The target is a bacterial mannose-6-phosphate isomerase of the cupin superfamily.

Target sequence: MSEAVVSPVQRVRTVPKPWGHEEIFALVEGRFCGKTLHVKAGHSLSLQYHEVKEEVIAVQSGNALVEVGPDATALTELRLGPGDSLHLPPGMVHRVTAIDDLVLLEASTTELDDVVRLEDRYGREGTSAP

Starting nanobody, numbered sequentially along the chain: QVQLQESGGGSVQAGGSLRLSCVASGSIIDILLMDWYRQAPGKQRELVAGILANGSATYGDFVKGRFTISRDNAKNTVYLQMDSLKPEDTAVYYCAALIRITRIRAERYWGHGTQVTVSS

Modelled complex:
Amino acid sequence: MSEAVVSPVQRVRTVPKPWGHEEIFALVEGRFCGKTLHVKAGHSLSLQYHEVKEEVIAVQSGNALVEVGPDATALTELRLGPGDSLHLPPGMVHRVTAIDDLVLLEASTTELDDVVRLEDRYGREGTSAP
Amino acid sequence: QVQLQESGGGSVQAGGSLRLSCVASGSIIDILLMDWYRQAPGKQRELVAGILANGSATYGDFVKGRFTISRDNAKNTVYLQMDSLKPEDTAVYYCAALIRITRIRAERYWGHGTQVTVSS
Repeated sequence: MSEAVVSPVQRVRTVPKPWGHEEIFALVEGRFCGKTLHVKAGHSLSLQYHEVKEEVIAVQSGNALVEVGPDATALTELRLGPGDSLHLPPGMVHRVTAIDDLVLLEASTTELDDVVRLEDRYGREGTSAP
Repeated sequence: QVQLQESGGGSVQAGGSLRLSCVASGSIIDILLMDWYRQAPGKQRELVAGILANGSATYGDFVKGRFTISRDNAKNTVYLQMDSLKPEDTAVYYCAALIRITRIRAERYWGHGTQVTVSS
């Protein structure tokens, strides 16, 4: 049985976004990613899906409107508040809008550039730009 | 330009009822959700009730079955039926909505508020 080696302490990585910012607090390549997303009230993430990336989002604070469905013509709406969690499998079209200042938790697989944007309030349609 | 206009506020004795209305007007493709919030002097604004386009409703814990939210999508109107009113329900009631204004944009709007006063 090999001895476990203590991993170095890492700084949480912050990524600026047009709607606020995200903090990547966990990344084990090929295995899992964990993020906190800080979304300013009234701002939205892109209408998007992932080809391979699988994720679960949960609300830590605030309230979110989530539009979700198998394609952009078949969206339904969900309201998520603190303690609510939603599974977003690959291919599921989704858009998150902050009803008030929103903190989301995200657990996902590690395909960070796997984003297909269908609609974006901030002019990023058809890109994976942060 | 989108506007929200509340109506139906007023004074009522404890145990009484009021029905609030909020009409959204302007360049609207659809209304994704409509909420009622309230704010009493010196207190934080709090959610009273909300309703999604699909009819799913959410209520603040203090409501305890006394209020009912409904919406008429054809009239871009949300209603709050308030029954069994208590003096603690005295507040300014605000309509808020998330409204799609183009095919790719939605915006959040607030009304100016309507006073509800419940006397003991």

Every structure and binding outcome here is a prediction, with no laboratory measurement behind it.

Q: Is Asp35Phe, in the binder's CDR1, positive, negative or null for affinity?

A: Strongly negative, by prediction. Asp35 forms a salt bridge with target Arg79, whereas the Phe variant cannot be placed reliably on the target. Lost charge, added bulk or both may be responsible.

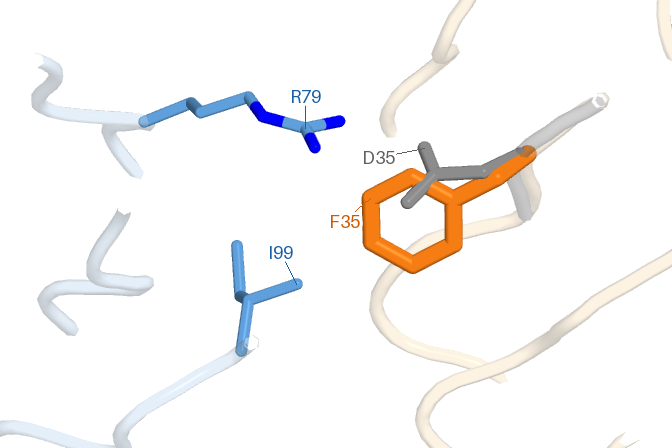
Asp35Phe laid onto the earlier pose near target Arg79 and Ile99, with the old side chain gray, the new one orange and target residues blue. Throughout, dashed lines are the polar contacts of just the one model drawn; the description keeps to bonds found in a majority of the models.

Q: Would the CDR1 variant Leu32Trp bind better or worse than the incumbent?

A: Worse; predicted binding drops. Leu32 rests against Leu65 on a target strand. Trp keeps that contact and also reaches target Thr97, so touching more surface is not enough.

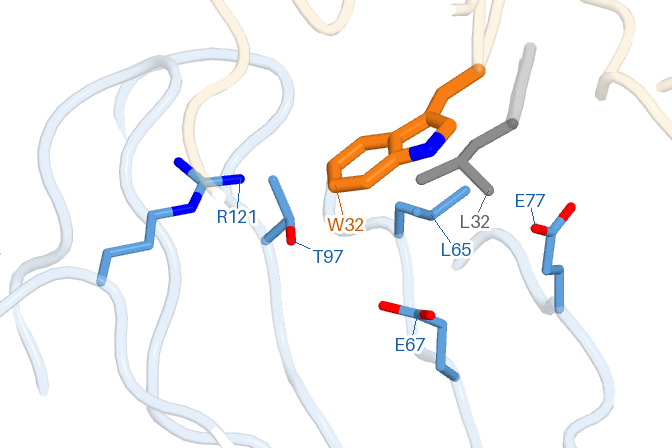
Leu32Trp with target Leu65, Glu67 and Thr97.

Q: Does Leu98His, in CDR3, damage binding?

A: It does; modelled binding suffers. Leu98 only grazes target Thr97, while His lies against target Leu65 and the binder shifts position. A polar ring may be a poor neighbour for that hydrophobic side chain.

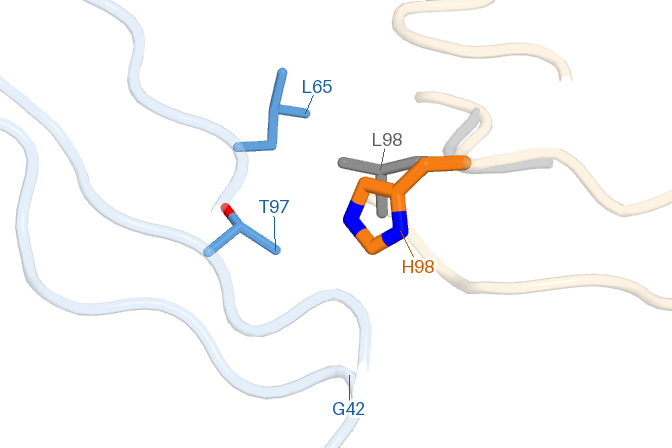
Leu98His with target Leu65 and Thr97.

Q: How does Leu32Thr rate for affinity?

A: Negative, by prediction. The smaller, more polar Thr still meets target Leu65 but probably covers it less well. New contacts elsewhere, from binder Leu33 to target Arg79 and binder Arg105 to the target's Ala41 backbone, do not compensate.

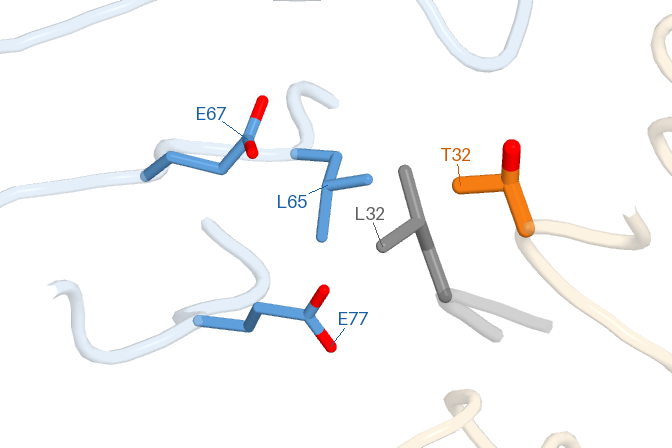
Leu32Thr with target Leu65, Glu67 and Glu77.

Q: Is Leu32Phe a better or worse binder than the incumbent?

A: Worse, as computed. Phe packs against target Leu65 just as Leu does. With Trp and Thr also losing, the site seems to prefer leucine's medium size and aliphatic shape.

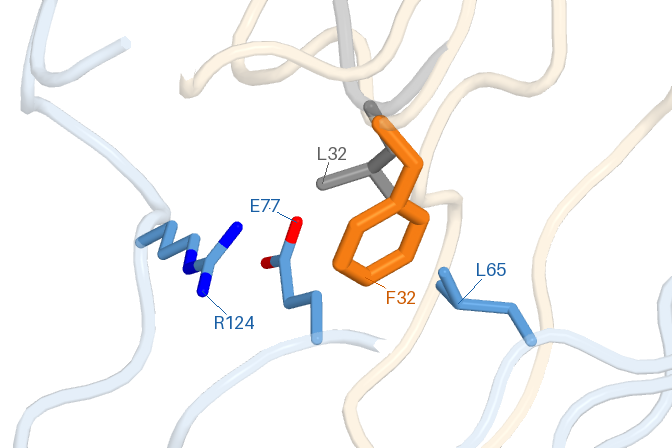
Leu32Phe with target Leu65 and Glu77, the old binder laid onto the new pose.

Q: Does Glu107Tyr, in CDR3, harm binding?

A: It does; predicted binding falls. Neither side chain makes lasting contact with the target, so the contacts leave this unexplained.

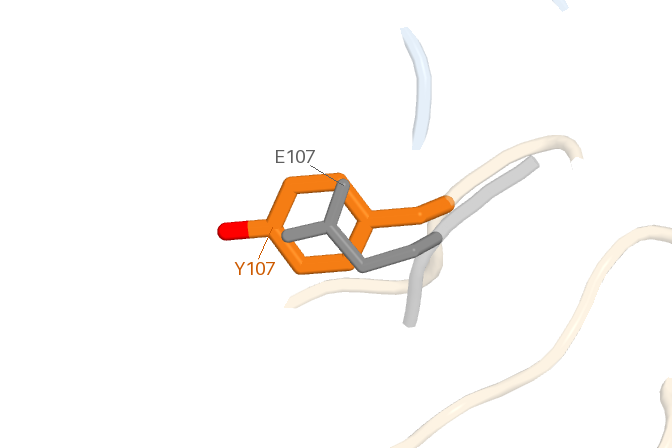
Glu107Tyr, the old binder laid onto the new pose, with no target residue close enough to draw.

Q: Is Arg108Met, in CDR3, positive, negative or null?

A: Positive, by prediction, and it becomes the incumbent. Arg108 lies against Ile99 in a target loop, which Met only brushes, while binder Asn54 gains hydrogen bonds to target Thr76 and Glu77. The benefit may come from those bonds or from removing a charge beside a hydrophobic residue.

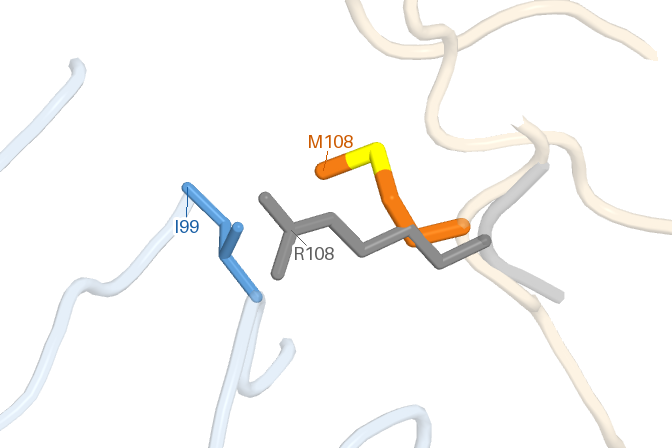
Arg108Met with target Ile99, the old binder laid onto the new pose.

Q: Would Asp35Tyr bind better or worse than the incumbent?

A: Far worse; predicted binding drops sharply. The salt bridge to target Arg79 goes, and no dependable pose emerges. As with Phe, a large neutral ring appears unable to replace the small acid.

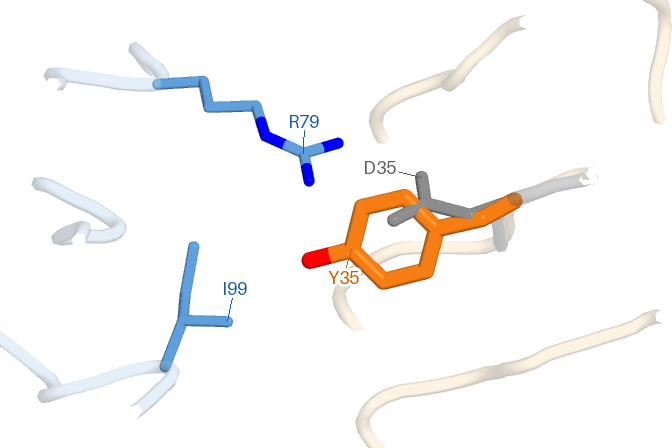
Asp35Tyr laid onto the earlier pose near target Arg79 and Ile99.

Q: Does Ser56Arg, in CDR2, damage binding?

A: It doesn't; modelled binding improves, and the mutation is carried forward. Ser56 has no lasting contact, whereas Arg hydrogen-bonds to the backbone of target Glu77 and packs against target Leu78. Its length plausibly brings this strand within reach.

The binder's Ala53 backbone also bonds to Glu77, while its Asn54 loses a bond there. Binder Arg100 gives up a salt bridge with target Glu67 and moves from near target Arg95 to near target Arg121.

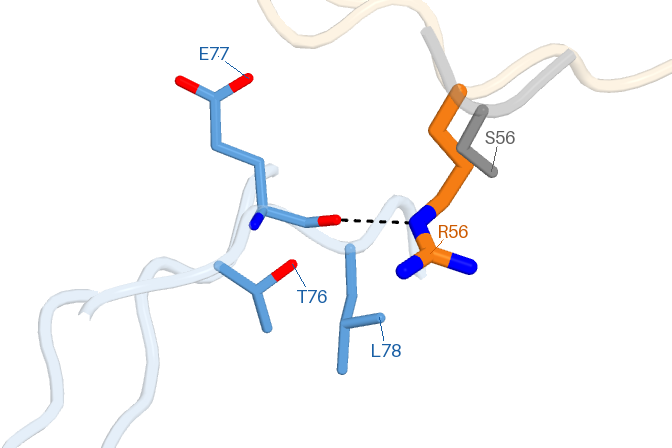
Ser56Arg with target Thr76, Glu77 and Leu78.

Q: How does Ile104Asp, in CDR3, rate for affinity?

A: Positive, by prediction, making it the new incumbent. Ile104 packs against target Tyr122; Asp instead makes a backbone-to-backbone hydrogen bond with Ser44 in a target loop. Binder Arg100 also bonds to Ser44 and recovers its salt bridge with target Glu67.

Binder Asn54 regains its bond to target Glu77, though the Ala53 and Asn54 backbones lose theirs, and binder Leu98 leaves target Ile99. Since Asp104 binds through its backbone, the gain may reflect a better-seated loop.

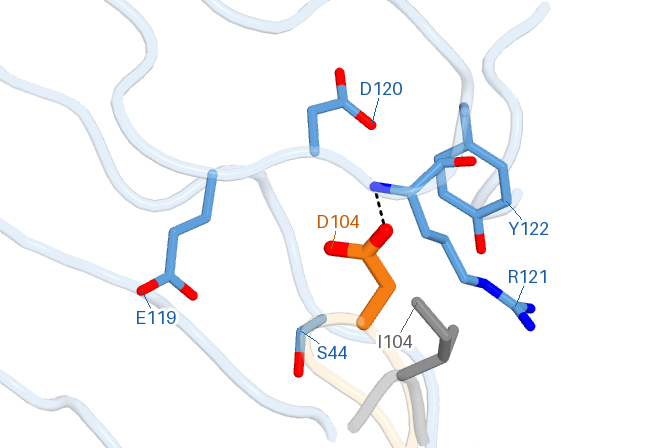
Ile104Asp with target Ser44 and Tyr122, the old binder laid onto the new pose.

Q: Is the CDR3 variant Arg105Tyr better or worse than the incumbent?

A: Neither; predicted binding is about the same, so Arg stays. Arg105 hydrogen-bonds to the backbone of target Gly42 and leans on target His43. Tyr packs against both, perhaps making up for the lost bond.

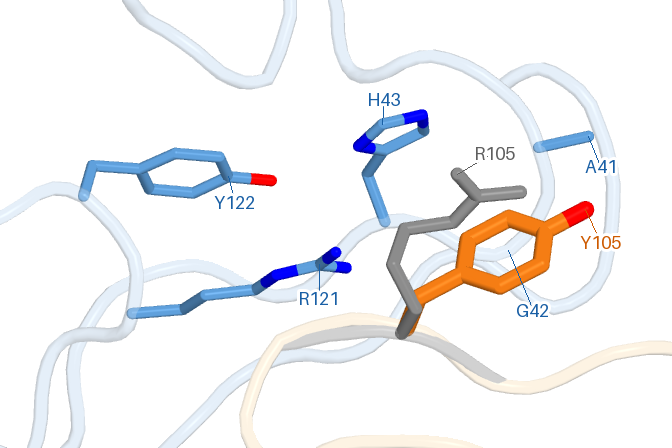
Arg105Tyr with target Gly42 and His43.

Q: Does Arg100Tyr, in CDR3, harm binding?

A: It does; computed binding suffers. Arg100 hydrogen-bonds to target Ser44 and Thr97 and forms a salt bridge with Glu67, despite the like charge of nearby target Arg95. Tyr keeps the Ser44 bond and both bonds to and packs against target Arg121, but loses Thr97 and Glu67.

Binder Asp104 also loses its bond to Ser44, Arg103 leaves target Glu119, and Asn54 drops a bond to target Glu77. The Ala53, Asn54 and Leu98 contacts lost with Ile104Asp return without making up the difference. Arg100 probably anchors the loop.

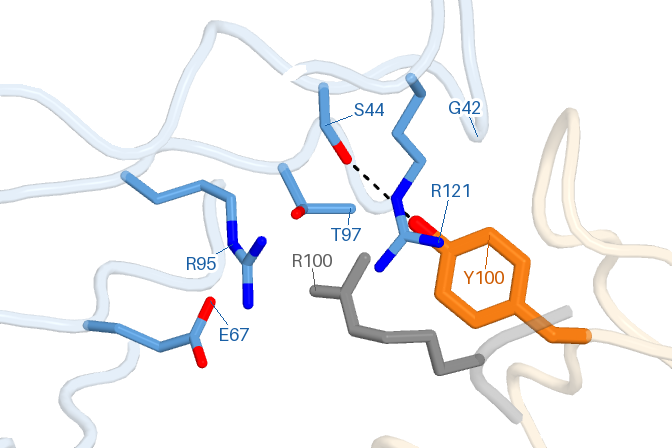
Arg100Tyr with target Ser44, Glu67, Arg95, Thr97 and Arg121.

Q: Is Ile101Arg, in CDR3, positive, negative or null?

A: Null, most likely, with predicted affinity little changed. Neither residue steadily engages the target, which may be why the added charge is tolerated. The incumbent stands.

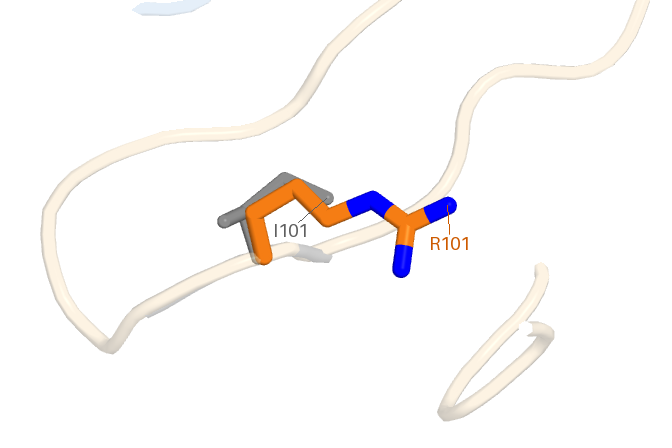
Ile101Arg, with no target residue close enough to draw.

Q: Would Arg103Ala, in CDR3, bind better or worse?

A: Neither; modelled binding is about level, and Arg is kept. Both residues pack against target Glu119, and the Ala backbone adds a hydrogen bond to target Arg95. The long, charged side chain seems dispensable.

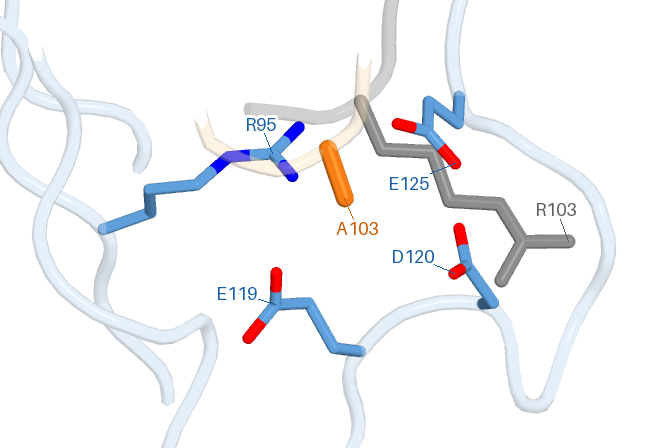
Arg103Ala with target Arg95 and Glu119.

Q: Does Ala53Ser, in CDR2, damage binding?

A: It doesn't; predicted binding is stable. Ala53 has no lasting contact in the incumbent, and Ser adds a hydrogen bond to target Glu77. That bond may merely replace one to water, and the mutation is not adopted.

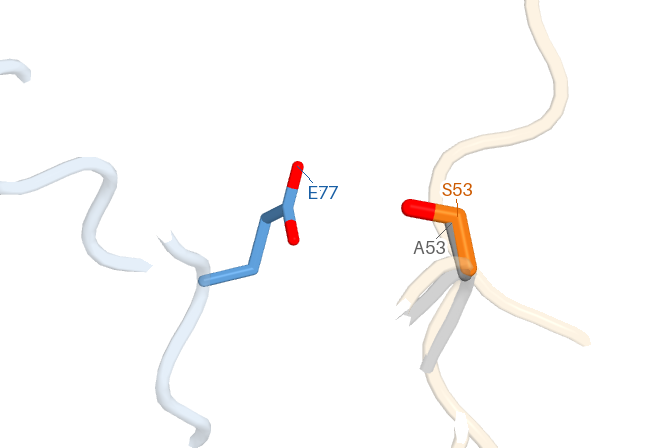
Ala53Ser with target Glu77.

Q: How does Gly50Ala, in CDR2, rate for affinity?

A: Strongly negative, by prediction. Both residues only skim target Arg79, but with Ala, binder Leu52 loses its packing against target Leu65. Even a methyl group may crowd this spot or alter the backbone that positions Leu52.

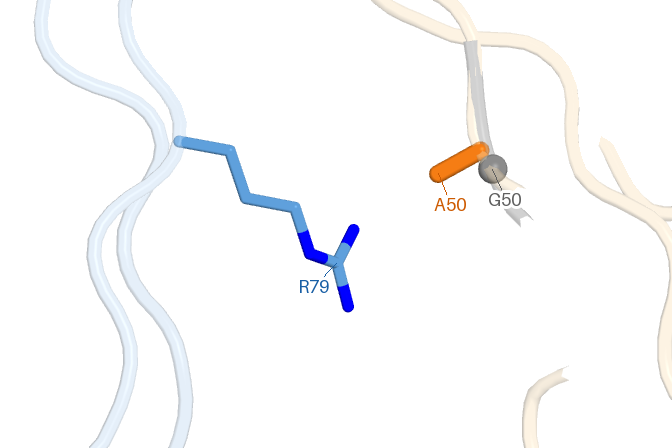
Gly50Ala with target Arg79.

Q: Is the CDR2 variant Ala57Thr better or worse than the incumbent?

A: Neither; computed binding is about the same. Neither residue holds a contact with the target, and a new salt bridge between binder Arg103 and target Glu119 brings no clear benefit. Ala stays.

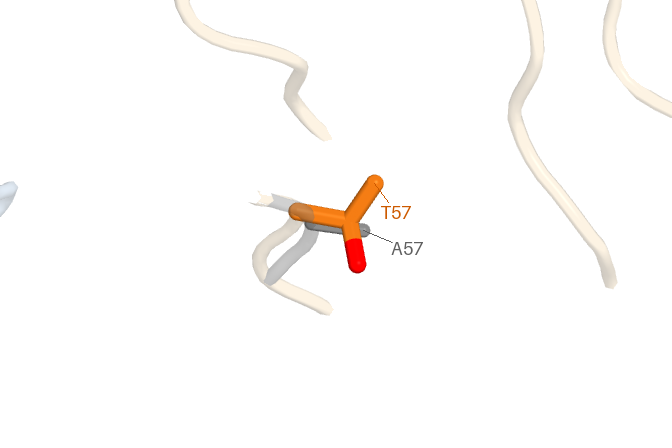
Ala57Thr, with no target residue close enough to draw.

The best design carries Arg108Met, Ser56Arg and Ile104Asp. It is predicted to bind far better than the starting nanobody, with a confidently modelled interface.

Final sequence: QVQLQESGGGSVQAGGSLRLSCVASGSIIDILLMDWYRQAPGKQRELVAGILANGRATYGDFVKGRFTISRDNAKNTVYLQMDSLKPEDTAVYYCAALIRITRDRAEMYWGHGTQVTVSS

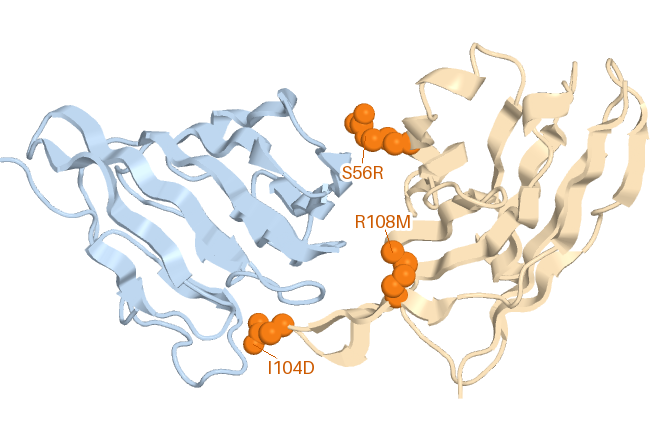
The final complex, target pale blue and binder pale orange, with side chains that differ from the start as orange spheres.

On the target's strands, the predictions favor a small acid at binder position 35 to pair with Arg79, and leucine at 32 against Leu65. Binder Leu33 covers target Ile99, and Leu52 spans target Leu65 and Glu77 to Arg79, though neither is varied in these steps. Glycine at 50 appears to preserve the Leu52 packing. Polar Asn54 and the long Arg56 hold the target stretch from Thr76 to Leu78.

In CDR3, the predictions favor Arg100 for target Glu67, Ser44 and Thr97, Asp over Ile at 104, and Met over Arg at 108. The backbones of binder Asp104 and Ala106 bond to the target loop at Ser44 and Gly42. Binder positions 53, 57, 101, 103 and 105 each tolerate the substitution tried.

The changes to avoid are, above all, aromatic rings at binder position 35 and Ala at 50, followed by Trp, Phe or Thr at 32, His at 98, and Tyr at 100 or 107. An added contact alone is no assurance of better predicted binding.